# Shaping a nanobody against a HigA antitoxin

A helical proline, whose ring offers a small, rigid, nonpolar surface, sits among acidic and aromatic residues at this site on the target, an addiction module HigA family antidote from Halomonas. The binder is a nanobody (VHH).

Target sequence: MIHTNRKPSTIGEILTHEFLEPLDFSQIQLAEKMDVPPQLVNEICRGRRAVTEDIAIMLGRVFGNTPQFWLNLQQMSDLWEATHDAKR

Starting nanobody: QVQLQESGGGLVQAGGSLRLSCAASGIDLSLYNAAWYRQTPGKQRERIAIITRLNAIRYVDSVKGRFTISRDDAKNTMYLQMNSLIPEDTAVYYCNLRKYRSSDGGSFWGRGTQVTVSS

Here is the predicted structure of the unmutated complex.
Amino acid sequence: MIHTNRKPSTIGEILTHEFLEPLDFSQIQLAEKMDVPPQLVNEICRGRRAVTEDIAIMLGRVFGNTPQFWLNLQQMSDLWEATHDAKR
Amino acid sequence: QVQLQESGGGLVQAGGSLRLSCAASGIDLSLYNAAWYRQTPGKQRERIAIITRLNAIRYVDSVKGRFTISRDDAKNTMYLQMNSLIPEDTAVYYCNLRKYRSSDGGSFWGRGTQVTVSS
């Protein structure tokens, strides 16, 4: 794997720019379809909450993709953080 | 140069079906969000269905359950299956491609295809 200094897109960036914006969904509308508080969606979009297995399932049901899609994005972000964390 | 070519329009009786195709050339469809719009005389063009490059889909309520958008990136083509057509579906239908994070400059339009639904 060739090293890159570029941080991958976050789940929040992907959710916002690849899903919410093109589909004209608001964060509130997504929260309603997921049956969760709107602040949970906002935290995911801002990168302040990780996407767990249950969140990935809910996102997959709303958008018609697999939970693995969302979990893979979370894993990529976690791997980048682990390899670029200053405490290491 | 980029060209979008719609096909499959025409005259159909109410209750009938049509399948629209939008063939793209000069670009790679897999990099774009793809949408169908329609326009009736005296009204603004409205988006009726979208399929993103990551295969998320949304419809307007008036076509939900009757229309199906799809894409085949290997054939560089987007489709709209239109079932249970009603006279209110009469319009010019346009395909539209828009690149992720391209503000203003990354949108392409087809020339449109007429769909006419008679009672």
């Amino acid at each position: 794997m060739i090293h890159t200094n570029r941080k991958p897109s976050t789940i929040g960036e992907i959710l916002t720019h690849e899903f919410l914006e093109p589909l004209d969904f608001s964060q509130i509308q997504l929260a309603e379809k997921m049956d969760v508080p709107p602040q949970l969606v906002n935290e995911i979009c801002r990168g302040r909450r990780a996407v767990t297995e249950d969140i990935a399932i809910m996102l997959g049901r709303v958008f018609g993709n697999t939970p693995q899609f969302w979990l893979n994005l979370q894993q990529m972000s976690d791997l980048w953080e682990a390899t670029h964390d200053a405490k290491r | 140069q980029v060209q979008l070519q719609e096909s499959g329009g025409g005259l159909v009786q109410a209750g009938g079906s049509l399948r629209l195709s939008c063939a793209a050339s000069g670009i790679d469809l897999s990099l774009y969000n793809a949408a169908w719009y329609r326009q009736t005389p005296g009204k603004q063009r409205e988006r009726i269905a979208i399929i993103t490059r990551l295969n998320a889909i949304r419809y307007v309520d008036s076509v939900k359950g009757r229309f199906t958008i799809s894409r085949d990136d290997a054939k560089n083509t987007m489709y709209l299956q239109m079932n249970s057509l009603i006279p209110e579906d009469t319009a010019v239908y346009y395909c539209n491609l828009r690149k992720y994070r391209s503000s203003d400059g990354g949108s392409f339009w087809g020339r449109g295809t007429q769909v006419t639904v008679s009672s």

Numbering runs sequentially along each chain, without an antibody scheme. All structures and binding changes are computed predictions, not laboratory measurements. Each candidate mutates the parent sequence, meaning the best nanobody so far.

## Candidate 1

Problem: What's the likely effect of R53A/R58N/R101A?

Solution: Likely a large loss in binding. In the parent sequence, CDR2's R53 forms a salt bridge with target E18, R58 hydrogen-bonds to the backbone of target L23 and D24, and CDR3's R101 rests against target H17. Without these arginines, the nanobody cannot be placed reliably, and their separate contributions remain unclear.

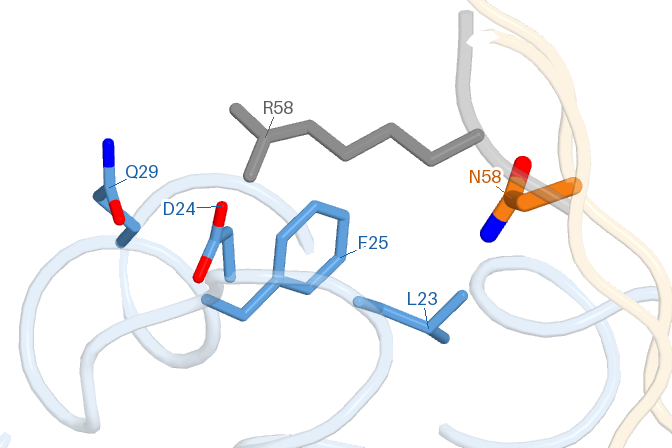
R58N near target L23, D24 and F25, with the old side chain gray, the new one orange and target residues blue. In every panel, a dashed line is a polar contact in that particular model; the text follows the consensus of the predictions, so the two can differ.

## Candidate 2

Problem: Is the N33H variant predicted to bind less or more avidly than the parent sequence?

Solution: About equally avidly, by prediction, so the parent stays. In CDR1, N33 only grazes target P22, while the histidine ring packs against it. That extra contact alone brings no clear benefit.

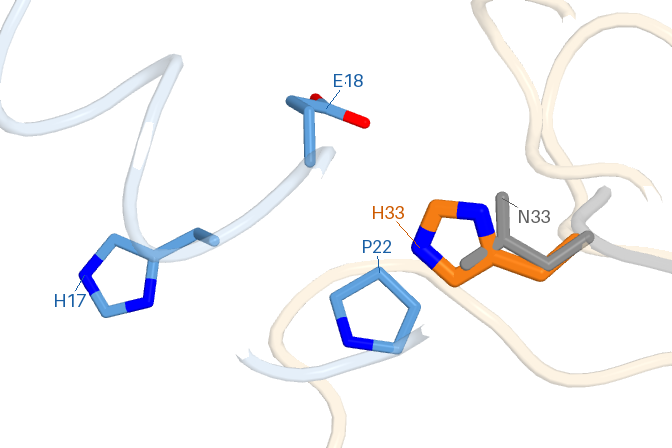
N33H beside target H17, E18 and P22.

## Candidate 3

Problem: What is the expected binding outcome of A56S/I57M/R58S?

Solution: Probably unchanged binding, and these CDR2 mutations are dropped. S56 keeps target F19 and trades L23 for F63, hydrogen-bonding to its backbone. Position 57 remains peripheral. S58 gives up arginine's hydrogen bonds and most of its packing, and R101 leaves target H17. Gains and losses may cancel.

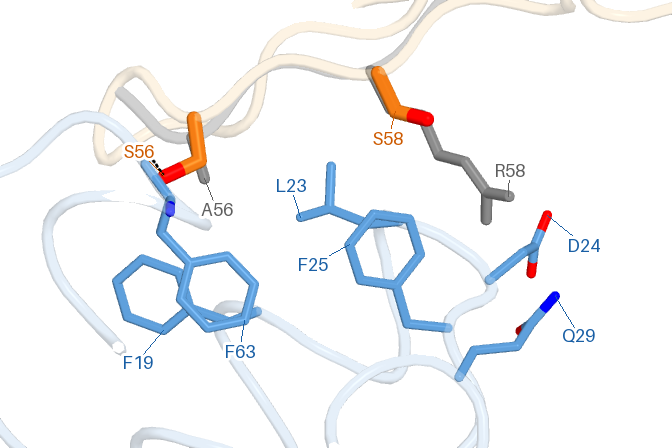
A56S/R58S with target F19, L23, D24, F25 and F63.

## Candidate 4

Problem: How is R98W expected to bind relative to the parent sequence?

Solution: Binding is likely impaired. CDR3's R98 has no lasting target contact, whereas tryptophan lies against target P22. Binder N33 and I50 gain packing on target P22 and L23, respectively, but framework R47 loses its hydrogen bond to the P22 backbone. More contact need not mean a better interface.

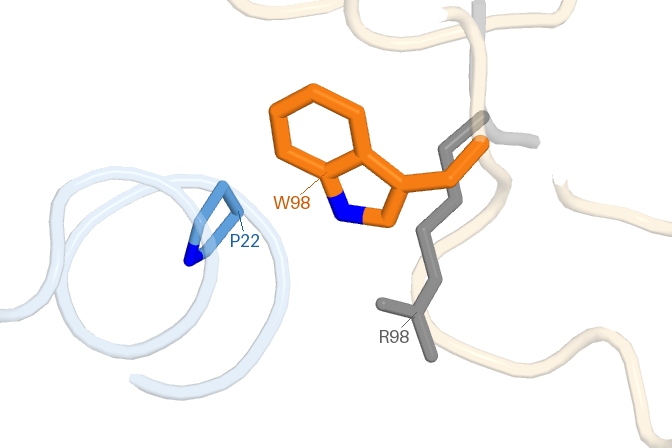
R98W next to target P22.

## Candidate 5

Problem: What's the likely effect of I50Y/N55Y/Y100L?

Solution: Likely a steep loss in binding. Two CDR2 residues that only skim the target become bulky tyrosines, while CDR3 loses the ring lying against target H17 and E18. Crowding is plausible, but no dependable structure emerges to show it.

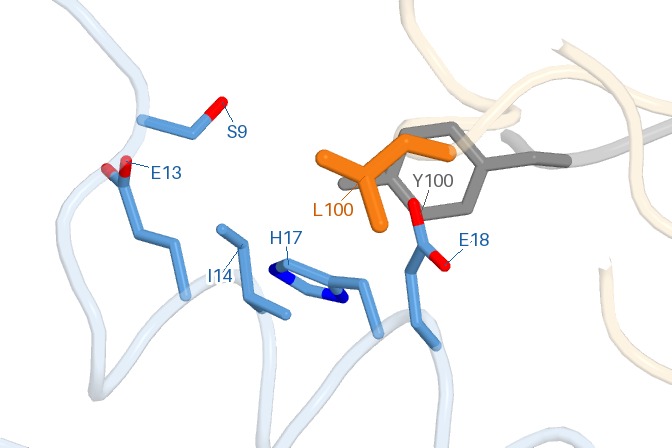
Y100L near target H17 and E18.

## Candidate 6

Problem: Should the N33H/R98W/Y100S variant bind less or more avidly than the parent sequence?

Solution: More avidly, by prediction, and it becomes the parent sequence. H33 and W98 both press on target P22, and I50 meets target L23. S100 lacks tyrosine's contacts with target H17 and E18, R47 loses its bond to target P22, and A56 leaves target L23.

Alone, N33H is neutral and R98W unfavorable, so context matters. The small serine may make room for the new rings, though Y100S is not tested separately.

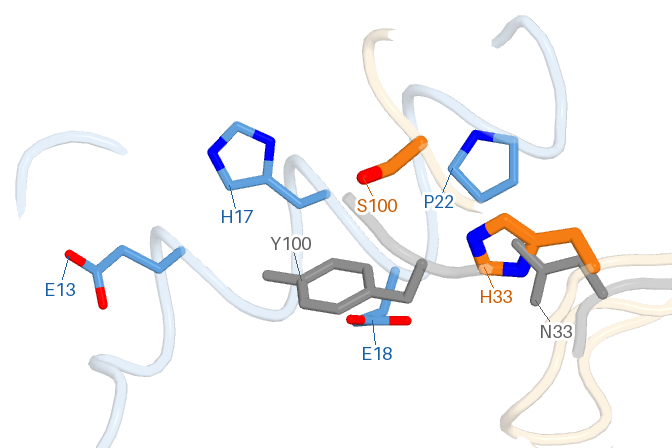
N33H/Y100S with target H17, E18 and P22.

## Candidate 7

Problem: What is the expected binding outcome of L54F?

Solution: Probably greatly improved binding, and the mutation is carried forward. At this CDR2 position, phenylalanine keeps leucine's contacts with target E18 and F19 and also reaches F69, apparently filling an aromatic patch more completely.

Polar contacts rearrange too. R53 loses its salt bridge to target E18, H33 gains a hydrogen bond to that glutamate, and S100 settles against target H17, bonding to its backbone.

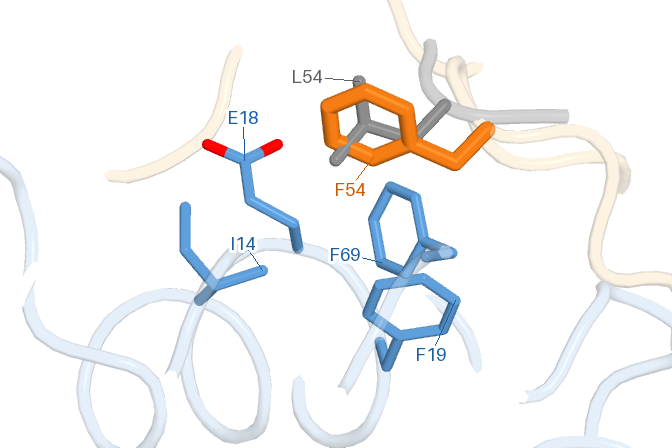
L54F among target I14, E18, F19 and F69.

## Candidate 8

Problem: How is H33N/N55Q/S100P expected to compare with the parent sequence?

Solution: Binding is likely severely impaired. N33 keeps only target P22, and proline, with neither a hydroxyl nor a backbone NH, cannot donate serine's hydrogen bonds. Position 55 stays marginal. The lost bonds to target H17 and E18 probably matter, even though R53's salt bridge returns.

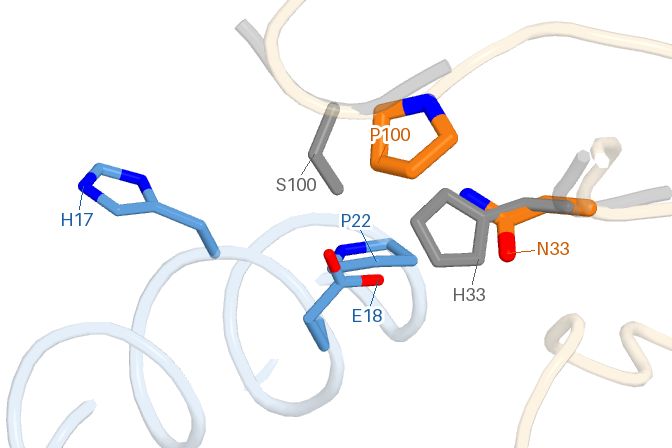
H33N/S100P beside target H17, E18 and P22.

## Candidate 9

Problem: What's the likely effect of F54L/R58K/R101G?

Solution: Likely a loss in binding. L54 falls short of target F69, K58 misses the backbone of target D24, and G101 leaves target H17. At target E18, R53's salt bridge replaces H33's hydrogen bond. Undoing the favorable L54F is a plausible cause.

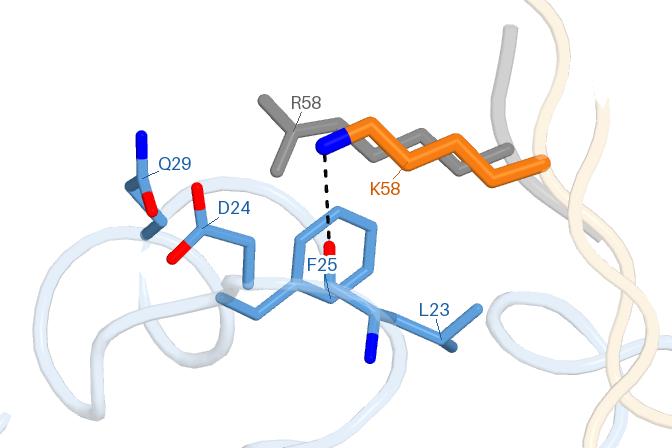
R58K near target L23, D24 and F25.

## Candidate 10

Problem: With R58K alone, is the nanobody predicted to bind less or more avidly?

Solution: About equally avidly in the prediction, so R58 stays. Lysine's long chain still lies along target L23 and F25 and bonds to the L23 backbone. The bond to target D24 seems dispensable, pointing to the other mutations in candidate 9.

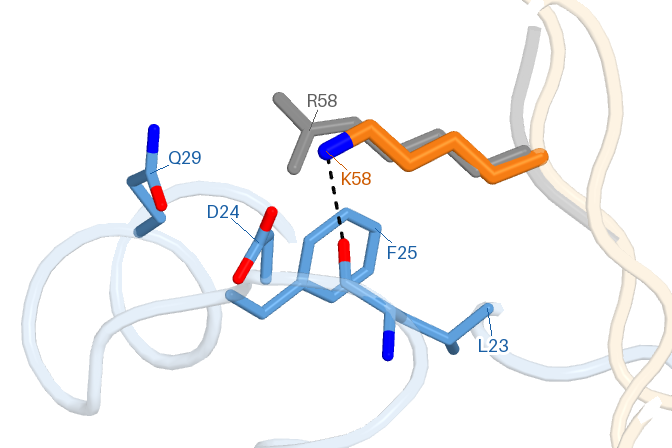
R58K with target L23, D24, F25 and Q29.

## Candidate 11

Problem: What is the expected binding outcome of I50L/A56M/R101T?

Solution: Probably much diminished binding. M56 adds contact with target L23, but L50 and T52 lose their packing there, and R58 loses both backbone hydrogen bonds. T101 still meets target H17. Methionine may be pushing CDR2 out of position.

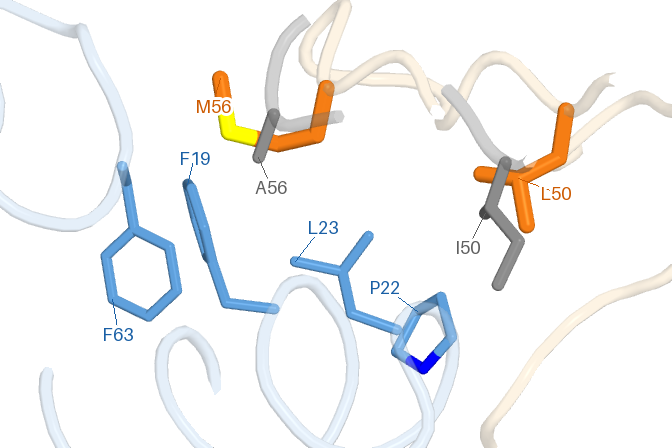
I50L/A56M among target F19, P22, L23 and F63.

## Candidate 12

Problem: How should F54L/R101G/S107G fare relative to the parent sequence?

Solution: Binding is likely impaired. Position 107 in CDR3 has no stable contact either way. As in candidate 9, L54 gives up target F69, G101 gives up target H17, and H33's bond to target E18 disappears, which suggests a shared cause.

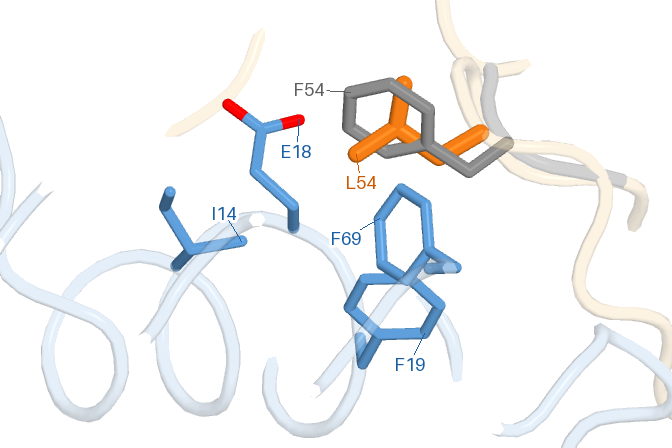
F54L beside target E18, F19 and F69.

## Candidate 13

Problem: What's the likely effect of L31S?

Solution: Likely no real change, and L31 is retained. Neither side chain at this CDR1 position steadily touches the target. R53 regains its salt bridge with target E18, without evident benefit.

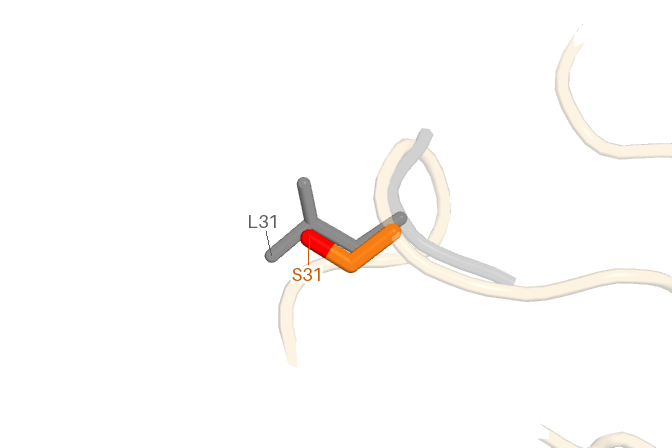
L31S, with no target residue close enough to draw.

## Candidate 14

Problem: Should the F54L/N55G/R101G variant bind less or more avidly than the parent sequence?

Solution: Less avidly, by prediction. G55 loses only a glancing contact with target F63, while the packing on target F69 and R101's contact with target H17 vanish again, along with H33's hydrogen bond. Because R101G always accompanies F54L, its own cost is unknown.

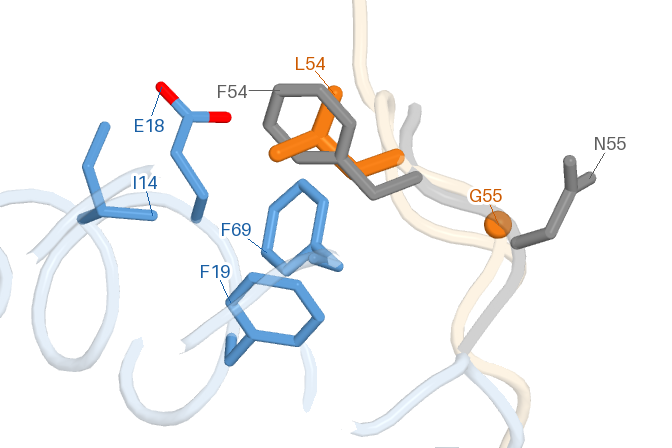
F54L/N55G near target E18, F19 and F69.

## Candidate 15

Problem: What is the expected binding outcome of R53Y/F54W/R58L?

Solution: Probably sharply diminished binding. Y53 replaces an arginine that only brushes target E18. Tryptophan may be too large beside target F19 and F69, and leucine's side chain cannot make R58's hydrogen bonds. With no trustworthy placement of the nanobody, these explanations remain guesses.

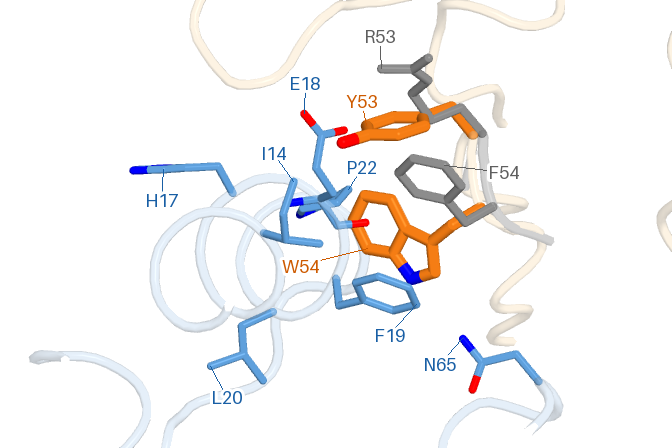
R53Y/F54W laid onto the parent's pose, near target H17, E18, F19 and P22.

## Candidate 16

Problem: How is R58V expected to bind relative to the parent sequence?

Solution: Binding is likely impaired. Valine still contacts target L23 and F25 but makes no hydrogen bond, whereas the tolerated lysine keeps one. That bond may therefore help. Candidate 3 manages without it in a different background, perhaps because S56 supplies another.

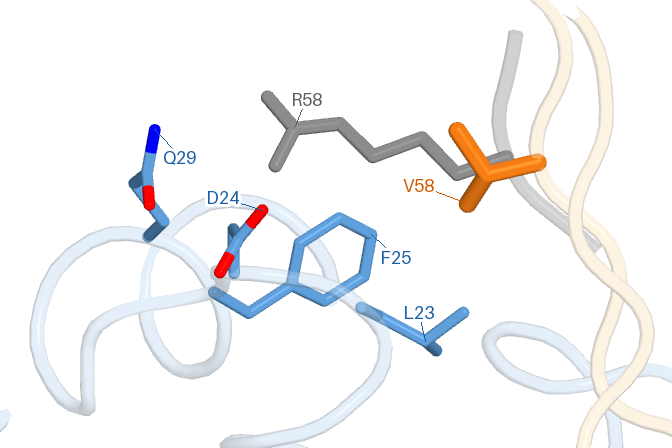
R58V beside target L23, D24 and F25.

## Candidate 17

Problem: What's the likely effect of A56M?

Solution: Likely a large loss in binding. Alanine's methyl group sits against target F19 and F63, and the methionine variant yields no reliable complex. Together with candidate 11 and the tolerated serine in candidate 3, this suggests room for only a small side chain.

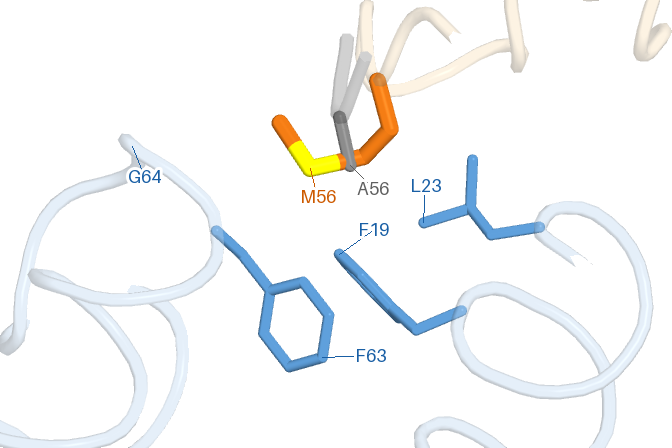
A56M among target F19, L23, F63 and G64.

## Candidate 18

Problem: Should the R53L/S100A/R101K variant bind less or more avidly than the parent sequence?

Solution: Far less avidly, by prediction. L53 remains marginal, K101 still meets target H17, and R47 regains its bond to target P22. A100 keeps its packing but loses the hydrogen bonds to target H17 and E18. That is the likeliest cause, though S100A is not isolated.

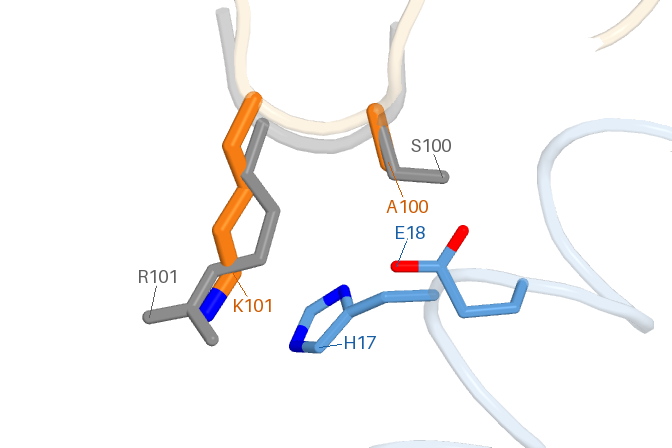
S100A/R101K next to target H17 and E18.

## What this target wants

The best design overall is candidate 7, carrying N33H/L54F/R98W/Y100S. It is predicted to bind far better than the starting nanobody, with moderate confidence in its modelled interface.

Final sequence: QVQLQESGGGLVQAGGSLRLSCAASGIDLSLYHAAWYRQTPGKQRERIAIITRFNAIRYVDSVKGRFTISRDDAKNTMYLQMNSLIPEDTAVYYCNLWKSRSSDGGSFWGRGTQVTVSS

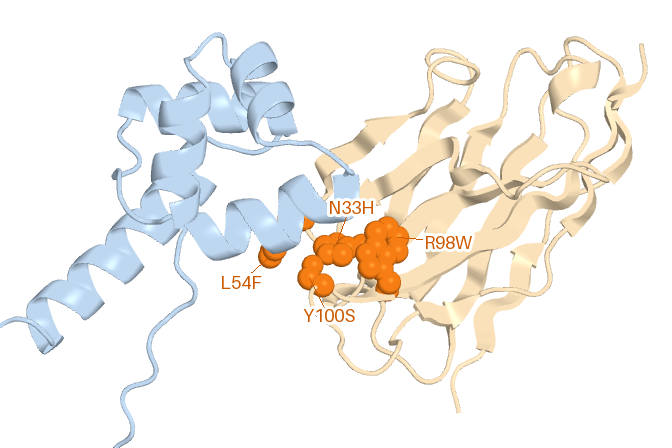
The whole final complex, target pale blue and binder pale orange, with side chains that differ from the start as orange spheres.

In CDR2, the predictions most clearly favor phenylalanine at 54, against target E18, F19 and F69. They also favor a small residue at 56, against target F19 and F63, and a long hydrogen-bond donor, arginine or lysine, at 58. Binder I50 and T52 complete the packing on target L23.

In CDR1 and CDR3, they favor H33, W98 and S100 as a set: two rings on target P22, with histidine and serine hydrogen-bonding to target E18 and serine also to the H17 backbone. Binder R101 adds packing on that histidine, though its own value is untested.

The predictions argue against bulk at 56, leucine at 54, valine at 58, W98 without its partners, and combinations that remove S100's hydroxyl. Restoring R53's salt bridge does not appear to make up for lost packing or hydrogen bonds.